A binder for this site on the DUF4232 domain-containing protein from Amycolatopsis faced a mixed chemical problem. The surface combined strands and loops, with acidic and basic side chains set among small polar residues, exposed backbone and nonpolar patches. Covering it meant packing against the nonpolar parts while giving partners to the polar groups that lost their water.

Target sequence: MKGSSIRWQVPAGIALLTAAAVSGPGTAEATTPERVARCSTDSLSVSLGPGEGAAGHFYVPVLFTNDGQAACRIGGHPDVAYFAGADRHQVGDAAARLPEPTPTVVLRTGQTATAWLDQVNVDNYDPVACAPTPVSGLRVYPPGDTVPVLLTEPNARGCARHMDGQYQLTIRAVRR

Starting design, a 64-residue minibinder with three helices: GNLTPNDQKWYLIDIYLAKLRRKINTDDPEELRIFRQMKAAKRKYDTPGDPDKVLAEFERILAQ

Folding the sequences together gives this model.
Amino acid sequence: MKGSSIRWQVPAGIALLTAAAVSGPGTAEATTPERVARCSTDSLSVSLGPGEGAAGHFYVPVLFTNDGQAACRIGGHPDVAYFAGADRHQVGDAAARLPEPTPTVVLRTGQTATAWLDQVNVDNYDPVACAPTPVSGLRVYPPGDTVPVLLTEPNARGCARHMDGQYQLTIRAVRR
Amino acid sequence: GNLTPNDQKWYLIDIYLAKLRRKINTDDPEELRIFRQMKAAKRKYDTPGDPDKVLAEFERILAQ
Repeated sequence: MKGSSIRWQVPAGIALLTAAAVSGPGTAEATTPERVARCSTDSLSVSLGPGEGAAGHFYVPVLFTNDGQAACRIGGHPDVAYFAGADRHQVGDAAARLPEPTPTVVLRTGQTATAWLDQVNVDNYDPVACAPTPVSGLRVYPPGDTVPVLLTEPNARGCARHMDGQYQLTIRAVRR
Repeated sequence: GNLTPNDQKWYLIDIYLAKLRRKINTDDPEELRIFRQMKAAKRKYDTPGDPDKVLAEFERILAQ
């Protein structure tokens, strides 16, 4: 039975990251929003931090970390939806944006901005209206970007049907 | 809950990249470049999803 075994090997990547430094006295001189480029998906790590459950909701931080060599700016709401299947299709409605101020923040290399995601437990809904469906995870577009990151989320289910006036997902704007 | 076998591989890829991100030296441009190559490999094979090709790319990138 191969059901719980993962065949792929985790490289001994910790030891493999001892690559020689390329000497170059780079300075992050552009630290104001006017002087830095927008953080793009190529420059970001997108990940999920530890979540907390309360009253039929699961609140999970979506973390955007600058992996580029230069400072970049980020502000606004990510675009978030559930996805499933080998074709990675969207399941149900994308996250509603919580109305709120959307300040721009500057991230130096290694710094992180957070957008909180509210995931409603789909068992809170009428199952005919929701059509609860297992999902693979979250498709996340950084604010203002058209290139997403797909993140696997175990034990997740979404509502496959559109539900007027009800939101399976709500996303907050990024902040430091 | 149970992920499909392929989604189990995607989850382990996500965990691996998250752990690796915490261990890289952000002042080292070569470590950042390698890590960004690994993220790009994941993205290259995310639709249609093929985690075995991602793992093969990780091995190739880390061997160079």

All structures and binding changes described here were computed, and none was measured. Each variant was compared with the parent sequence, the best design up to that point.

## D14L, K23R, P29G and R43L

Together, D14L, K23R, P29G and R43L were predicted to be strongly detrimental to binding. No reliable complex emerged. In the parent, binder Asp14 had hydrogen-bonded to target Thr152, including its backbone, which a leucine side chain cannot do. The other positions had little or no target contact, making Asp14 a suspect, although glycine could also have loosened helix 2.

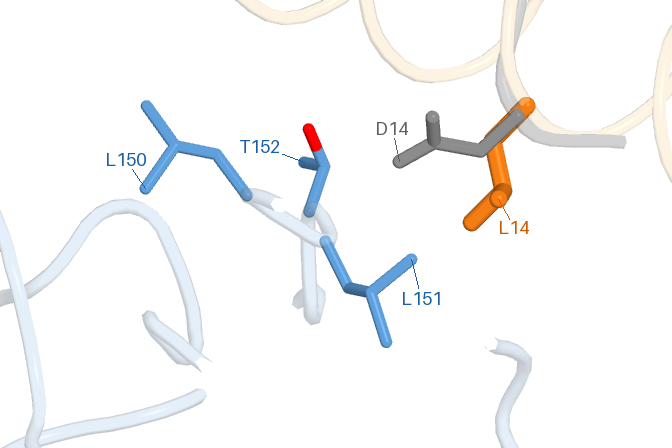
D14L, overlaid on the parent's pose near target Leu150, Leu151 and Thr152, with the old side chain gray, the new one orange and target residues blue. Here and below, any dashes link polar atoms that lie close in one sampled model; the description keeps to bonds found in a majority of the models.

## D7N

The D7N variant was expected to leave the binder much less able to bind. Asparagine kept the hydrogen bond from this helix 1 position to target Ser136 but lost the salt bridge to target Arg88, and binder Leu3 left target Thr152. Since asparagine is nearly the size of aspartate, the missing charge was the likely cause.

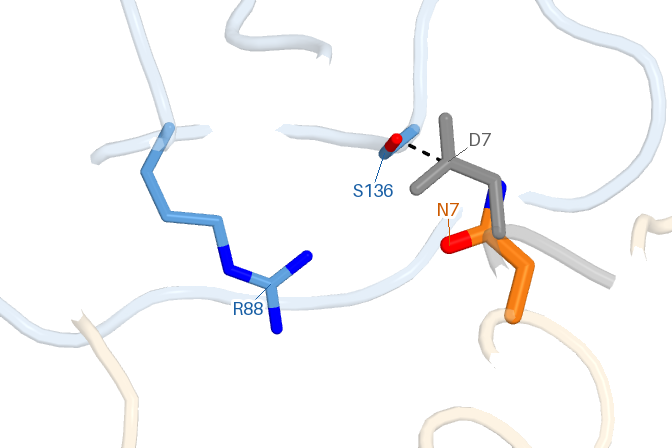
D7N beside target Arg88 and Ser136.

## Q8G

Q8G was a large predicted loss for binding. Neither residue made steady target contact, yet the binder shifted. Its Leu3 moved from target Thr152 and Pro154 to Pro134 and Val135, and its Asp7 lost the salt bridge to target Arg88. Flexible glycine may have weakened the stretch of helix 1 that positioned them.

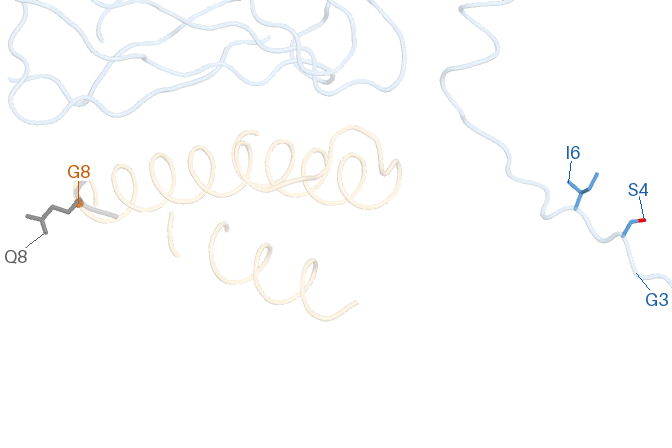
Q8G with target Gly3, Ser4 and Ile6.

## P5L, Q8M, F35L and L55F

Introduced into the parent sequence, P5L, Q8M, F35L and L55F produced a loss in modelled binding. Only binder position 35, in helix 2, had steady target contact, and leucine rested against target Asp67 as phenylalanine had. The binder nevertheless moved, breaking the salt bridges from its Asp7 and Arg21 to target Arg88 and Asp67, respectively. The responsible change could not be singled out.

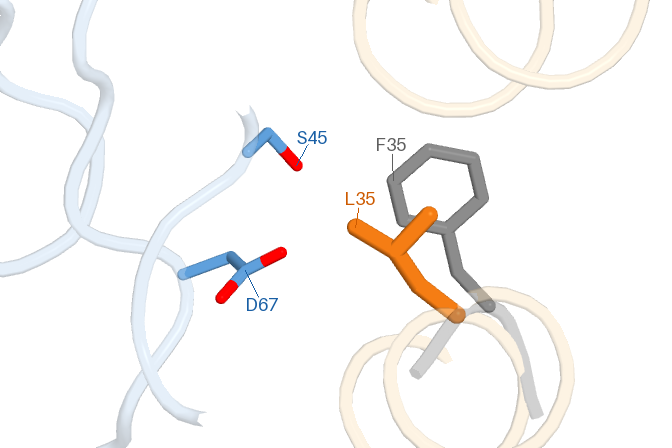
F35L near target Ser45 and Asp67.

## L55M

For binding to the target, L55M was predicted to be roughly neutral. Methionine in helix 3 reached target Trp8 and Val10, where leucine had made no steady contact. Meanwhile the pose shifted, and packing was lost between binder Tyr16 and target Pro11 and between binder Lys39 and target Asp67. These effects may have cancelled, and the parent was kept.

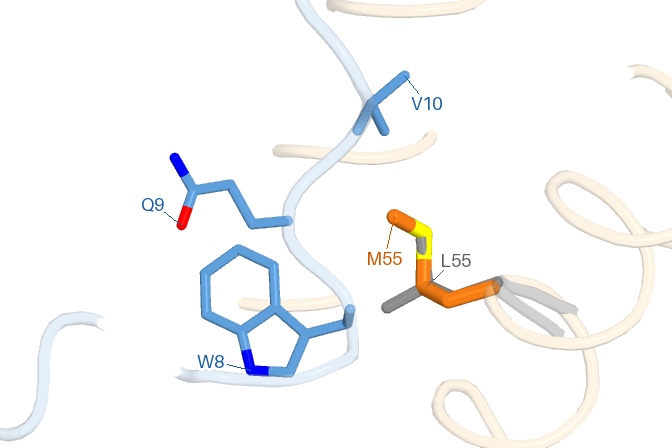
L55M beside target Trp8, Gln9 and Val10.

## G1R, K39R, K42L and D46E

The variant with G1R, K39R, K42L and D46E was expected to bind far less well, and its placement was uncertain. In the parent, binder Lys39 had paired with target Asp67 and bonded to the Leu44 backbone, while binder Lys42 and Asp46 had engaged target Leu150. Leucine removed a side-chain hydrogen-bond donor, and arginine and glutamate kept their charges but altered their reach. Any of these could have contributed.

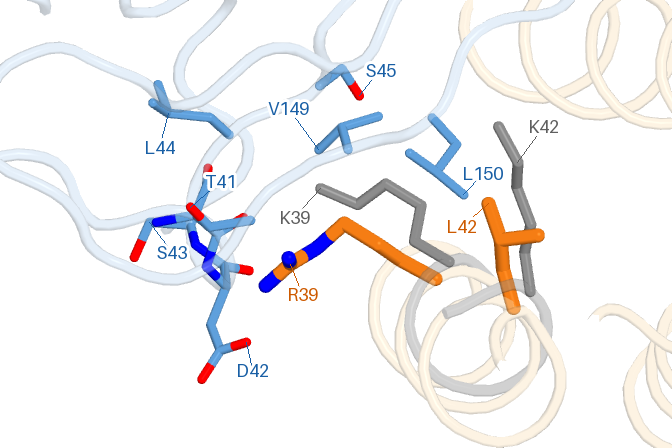
K39R and K42L, overlaid on the parent's pose near target Asp42, Leu44, Ser45 and Leu150.

## D46V

D46V was a computed loss for binding. Valine in this binder loop still packed against target Leu150, but its backbone no longer bonded to target Arg88. Binder Trp10 and Thr47 also left that arginine, and a new bond from binder Asn2 to the target Asn155 backbone did not compensate. The branched side chain may have reshaped the loop.

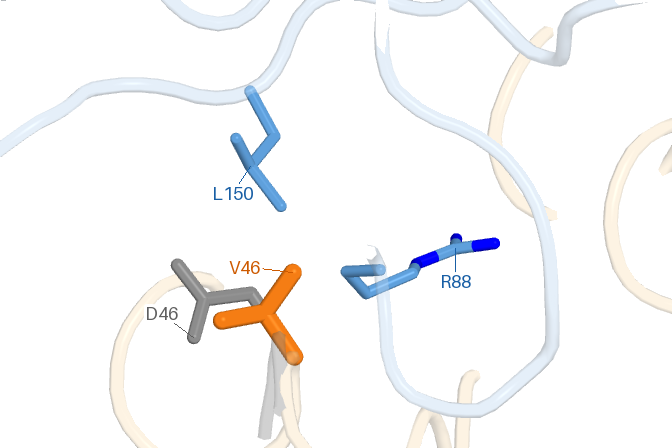
D46V with target Arg88 and Leu150.

## G1M, D7E, I15L and D52E

Added to the parent sequence, G1M, D7E, I15L and D52E produced a large drop in predicted binding. Binder Met1 gained packing on target Pro154, while positions 15 and 52 remained without steady contact. Binder Glu7 kept the bond to target Ser136 but lost the salt bridge to Arg88 despite its charge. This suggested that length mattered too, though D7E was not tested alone.

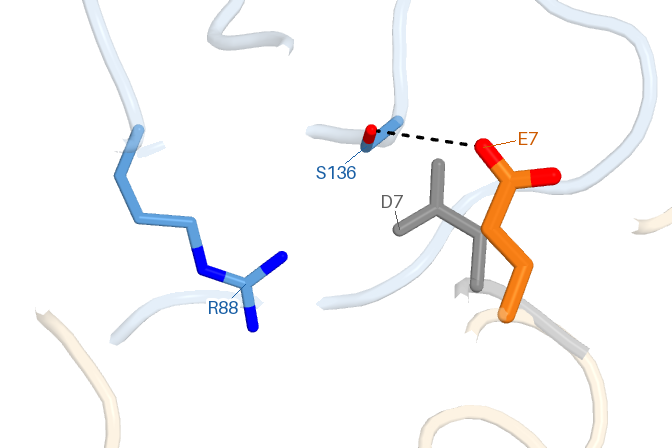
D7E beside target Arg88 and Ser136.

## D7A

Alone, D7A was predicted to be highly detrimental. The model could not settle on a bound arrangement. Alanine offered neither a charge for target Arg88 nor a hydrogen-bonding side chain for Ser136, supporting the view that aspartate anchored this end of helix 1.

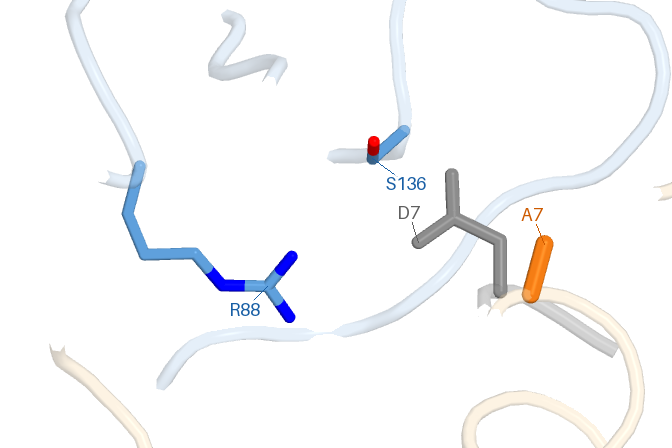
D7A, overlaid on the parent's pose near target Arg88 and Ser136.

## G1Q, L3Y, D28S and E31D

The variant carrying G1Q, L3Y, D28S and E31D was expected to be much less able to bind. In the binder's opening loop, Leu3 had lain against target Thr152 and Pro154, whereas tyrosine retained only Pro154 in a shifted pose. The other changed positions made little or no contact. The larger ring may have fitted poorly, but its effect was not isolated.

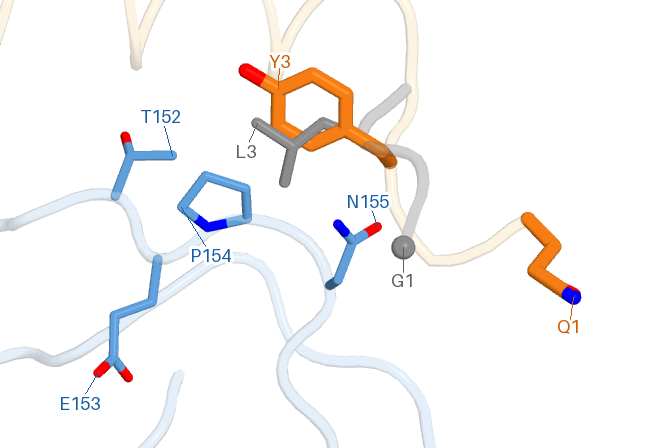
L3Y and G1Q near target Thr152, Pro154 and Asn155.

## K42F

K42F was a large loss for modelled binding. No dependable pose was found. Binder Lys42, in helix 2, had hydrogen-bonded to the backbone of target Leu150. Phenylalanine might seem a natural partner for leucine, but the group on offer was polar backbone, which probably called for a donor such as lysine's amine.

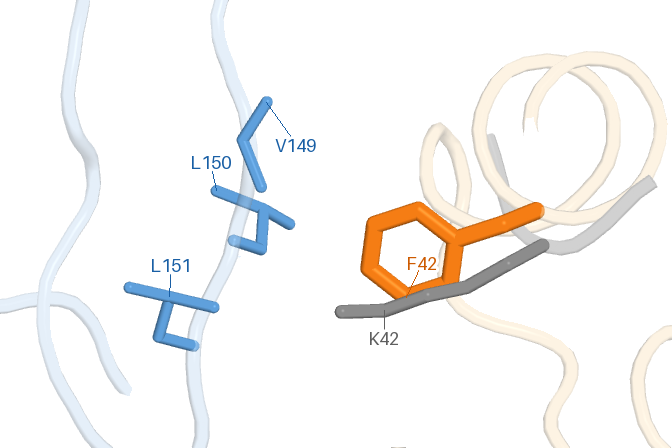
K42F, overlaid on the parent's pose near target Val149, Leu150 and Leu151.

## R21Q

Introduced into the parent sequence, R21Q produced a gain in predicted binding. Arginine in helix 1 had formed a salt bridge with target Asp67, whereas glutamine packed against target Thr65. As the binder shifted, its Arg36 paired with Asp67, its Phe35 met target Ser45, and its Lys39 bonded to the target Asp42 backbone. Removing a competing positive charge may have let helix 2 seat better. This variant became the parent.

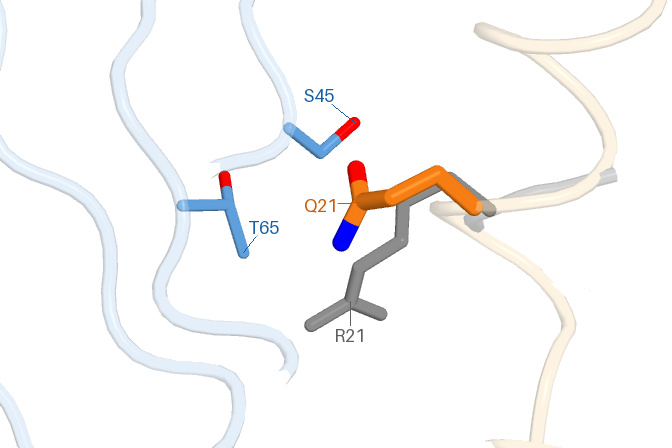
R21Q near target Ser45 and Thr65, with the previous binder overlaid on the new pose.

## T26P

For binding to the target, T26P was computed to be beneficial. Threonine, in the loop between helices 1 and 2, had touched target Thr109 and Gly110. Proline kept only Thr109, but the pose adjusted and binder Leu32 reached that residue too. Proline's restricted backbone may have held the loop in a favorable shape. The change was carried forward.

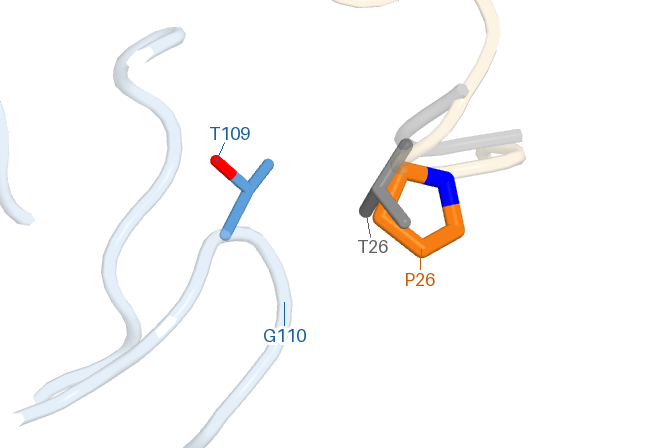
T26P beside target Thr109 and Gly110.

## G1M, Q8E, W10M and I15L

The variant combining G1M, Q8E, W10M and I15L was expected to be better able to bind, and it became the parent. Binder Met1 packed on target Pro154, while Met10 gave up tryptophan's contact with target Arg88 and only grazed Thr152. Binder Glu8 and Leu15 made no steady contact. Elsewhere, binder Leu3, Gln21 and Pro48 gained packing on target Ser136, Ser45 and Ala86, respectively.

No single change could be credited. However, G1M and I15L had also accompanied D7E, so their presence here pointed further toward glutamate at position 7 as the cause of that earlier loss.

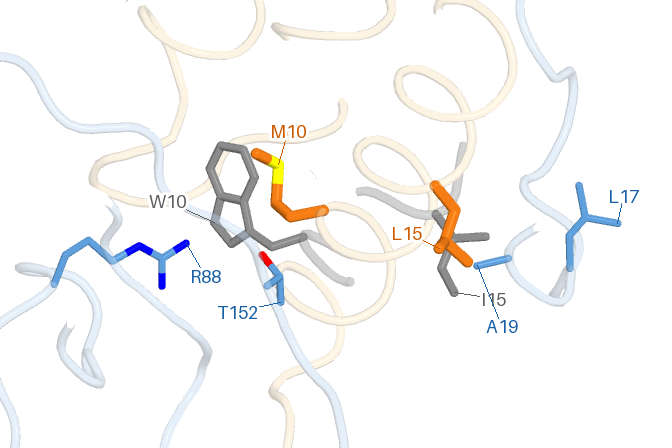
W10M and I15L with target Leu17, Ala19, Arg88 and Thr152.

## L12I, P29L, R43L and T47Q

Together, L12I, P29L, R43L and T47Q were a large predicted loss. The complex could not be placed reliably. In this parent, binder Arg43 had formed a salt bridge with target Asp42, which leucine could not preserve. Binder Leu12 and Thr47 had packed on target Ile14 and Arg88, respectively, so several disruptions were possible.

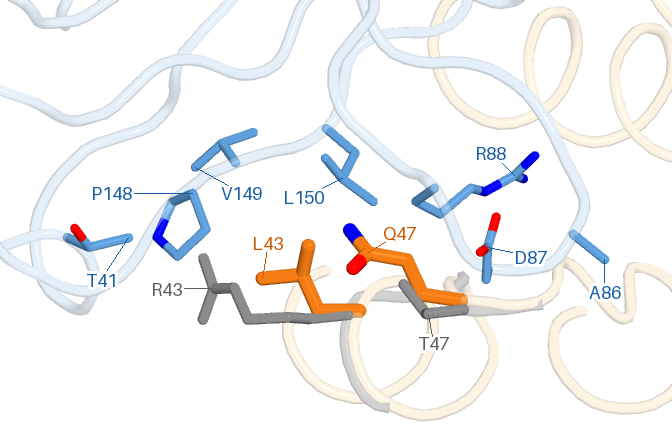
T47Q and R43L, overlaid on the parent's pose near target Thr41, Arg88, Pro148 and Leu150.

## D7W, Y16F, G49E and F58M

Added to the parent sequence, D7W, Y16F, G49E and F58M produced a steep fall in computed binding. Binder Trp7 packed against target Phe83, Arg88 and Ser136 but could not form the salt bridge. Binder Phe16 lacked tyrosine's hydroxyl and lost the bond to the target Gln9 backbone. Binder Met58 lost contact with target Val10, and Glu49 only brushed target Ala86. The added aromatic packing apparently did not offset these combined losses.

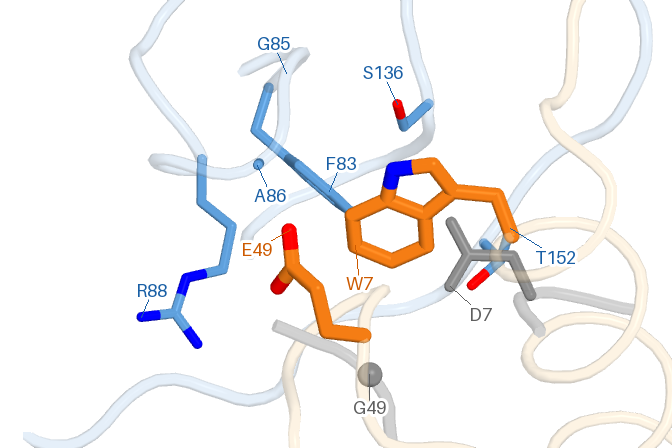
D7W and G49E near target Phe83, Ala86, Arg88 and Ser136.

## D14G

D14G was predicted to be strongly detrimental to binding. No credible pose remained. Glycine removed the carboxylate that had hydrogen-bonded to target Thr152 and may also have destabilized helix 1. The similar result for the variant containing helix-friendly Leu14 was consistent with a need for the polar side chain itself.

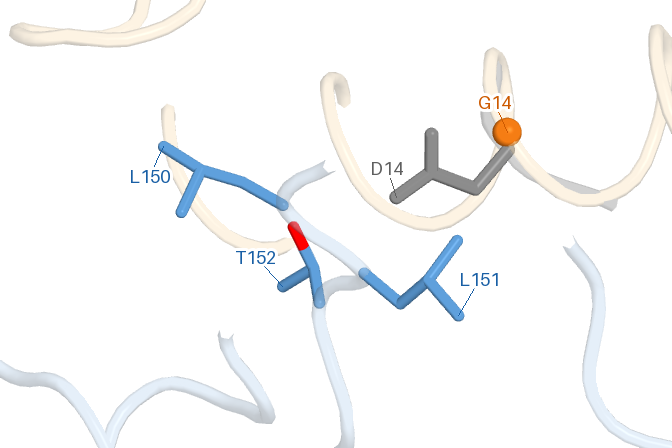
D14G, overlaid on the parent's pose near target Leu150, Leu151 and Thr152.

## What the predictions favored

The best design carried G1M, Q8E, W10M, I15L, R21Q and T26P. It was predicted to bind far better than the starting design, with a confidently modelled interface.

Final sequence: MNLTPNDEKMYLIDLYLAKLQRKINPDDPEELRIFRQMKAAKRKYDTPGDPDKVLAEFERILAQ

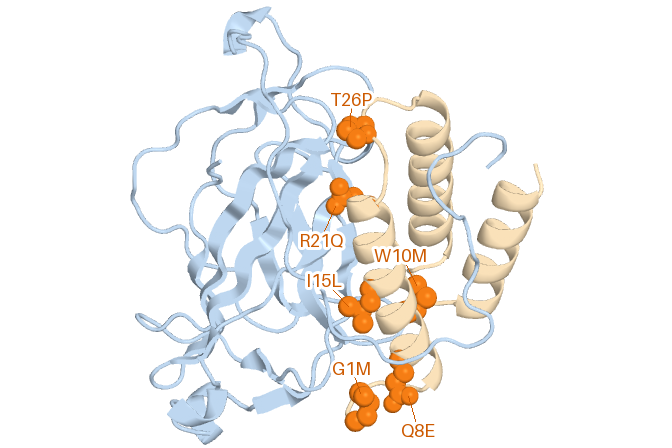
The final complex, with the target pale blue, the binder pale orange and side chains that differ from the start as orange spheres.

The predictions favored precisely placed polar groups: binder Asp7 facing target Arg88, Asp14 bonding to target Thr152, and Lys42 donating to the target Leu150 backbone. Aspartate also suited the binder loop at position 46 better than valine. The target's acidic patch around Asp42 and Asp67 was served by binder Arg36, Lys39 and Arg43, with neutral glutamine preferred over arginine at position 21.

Around these anchors, the favored design placed nonpolar Met1 and Leu3 against target Pro154, and rigid Pro26 against target Thr109. Its Tyr16, Leu20, Glu31 and Phe58 also engaged the target's N-terminal segment, though none was tested alone.

The predictions argued against replacing the polar anchors with nonpolar side chains, altering the charge or length of binder Asp7, or putting glycine into helix 1, even at a position with no steady target contact.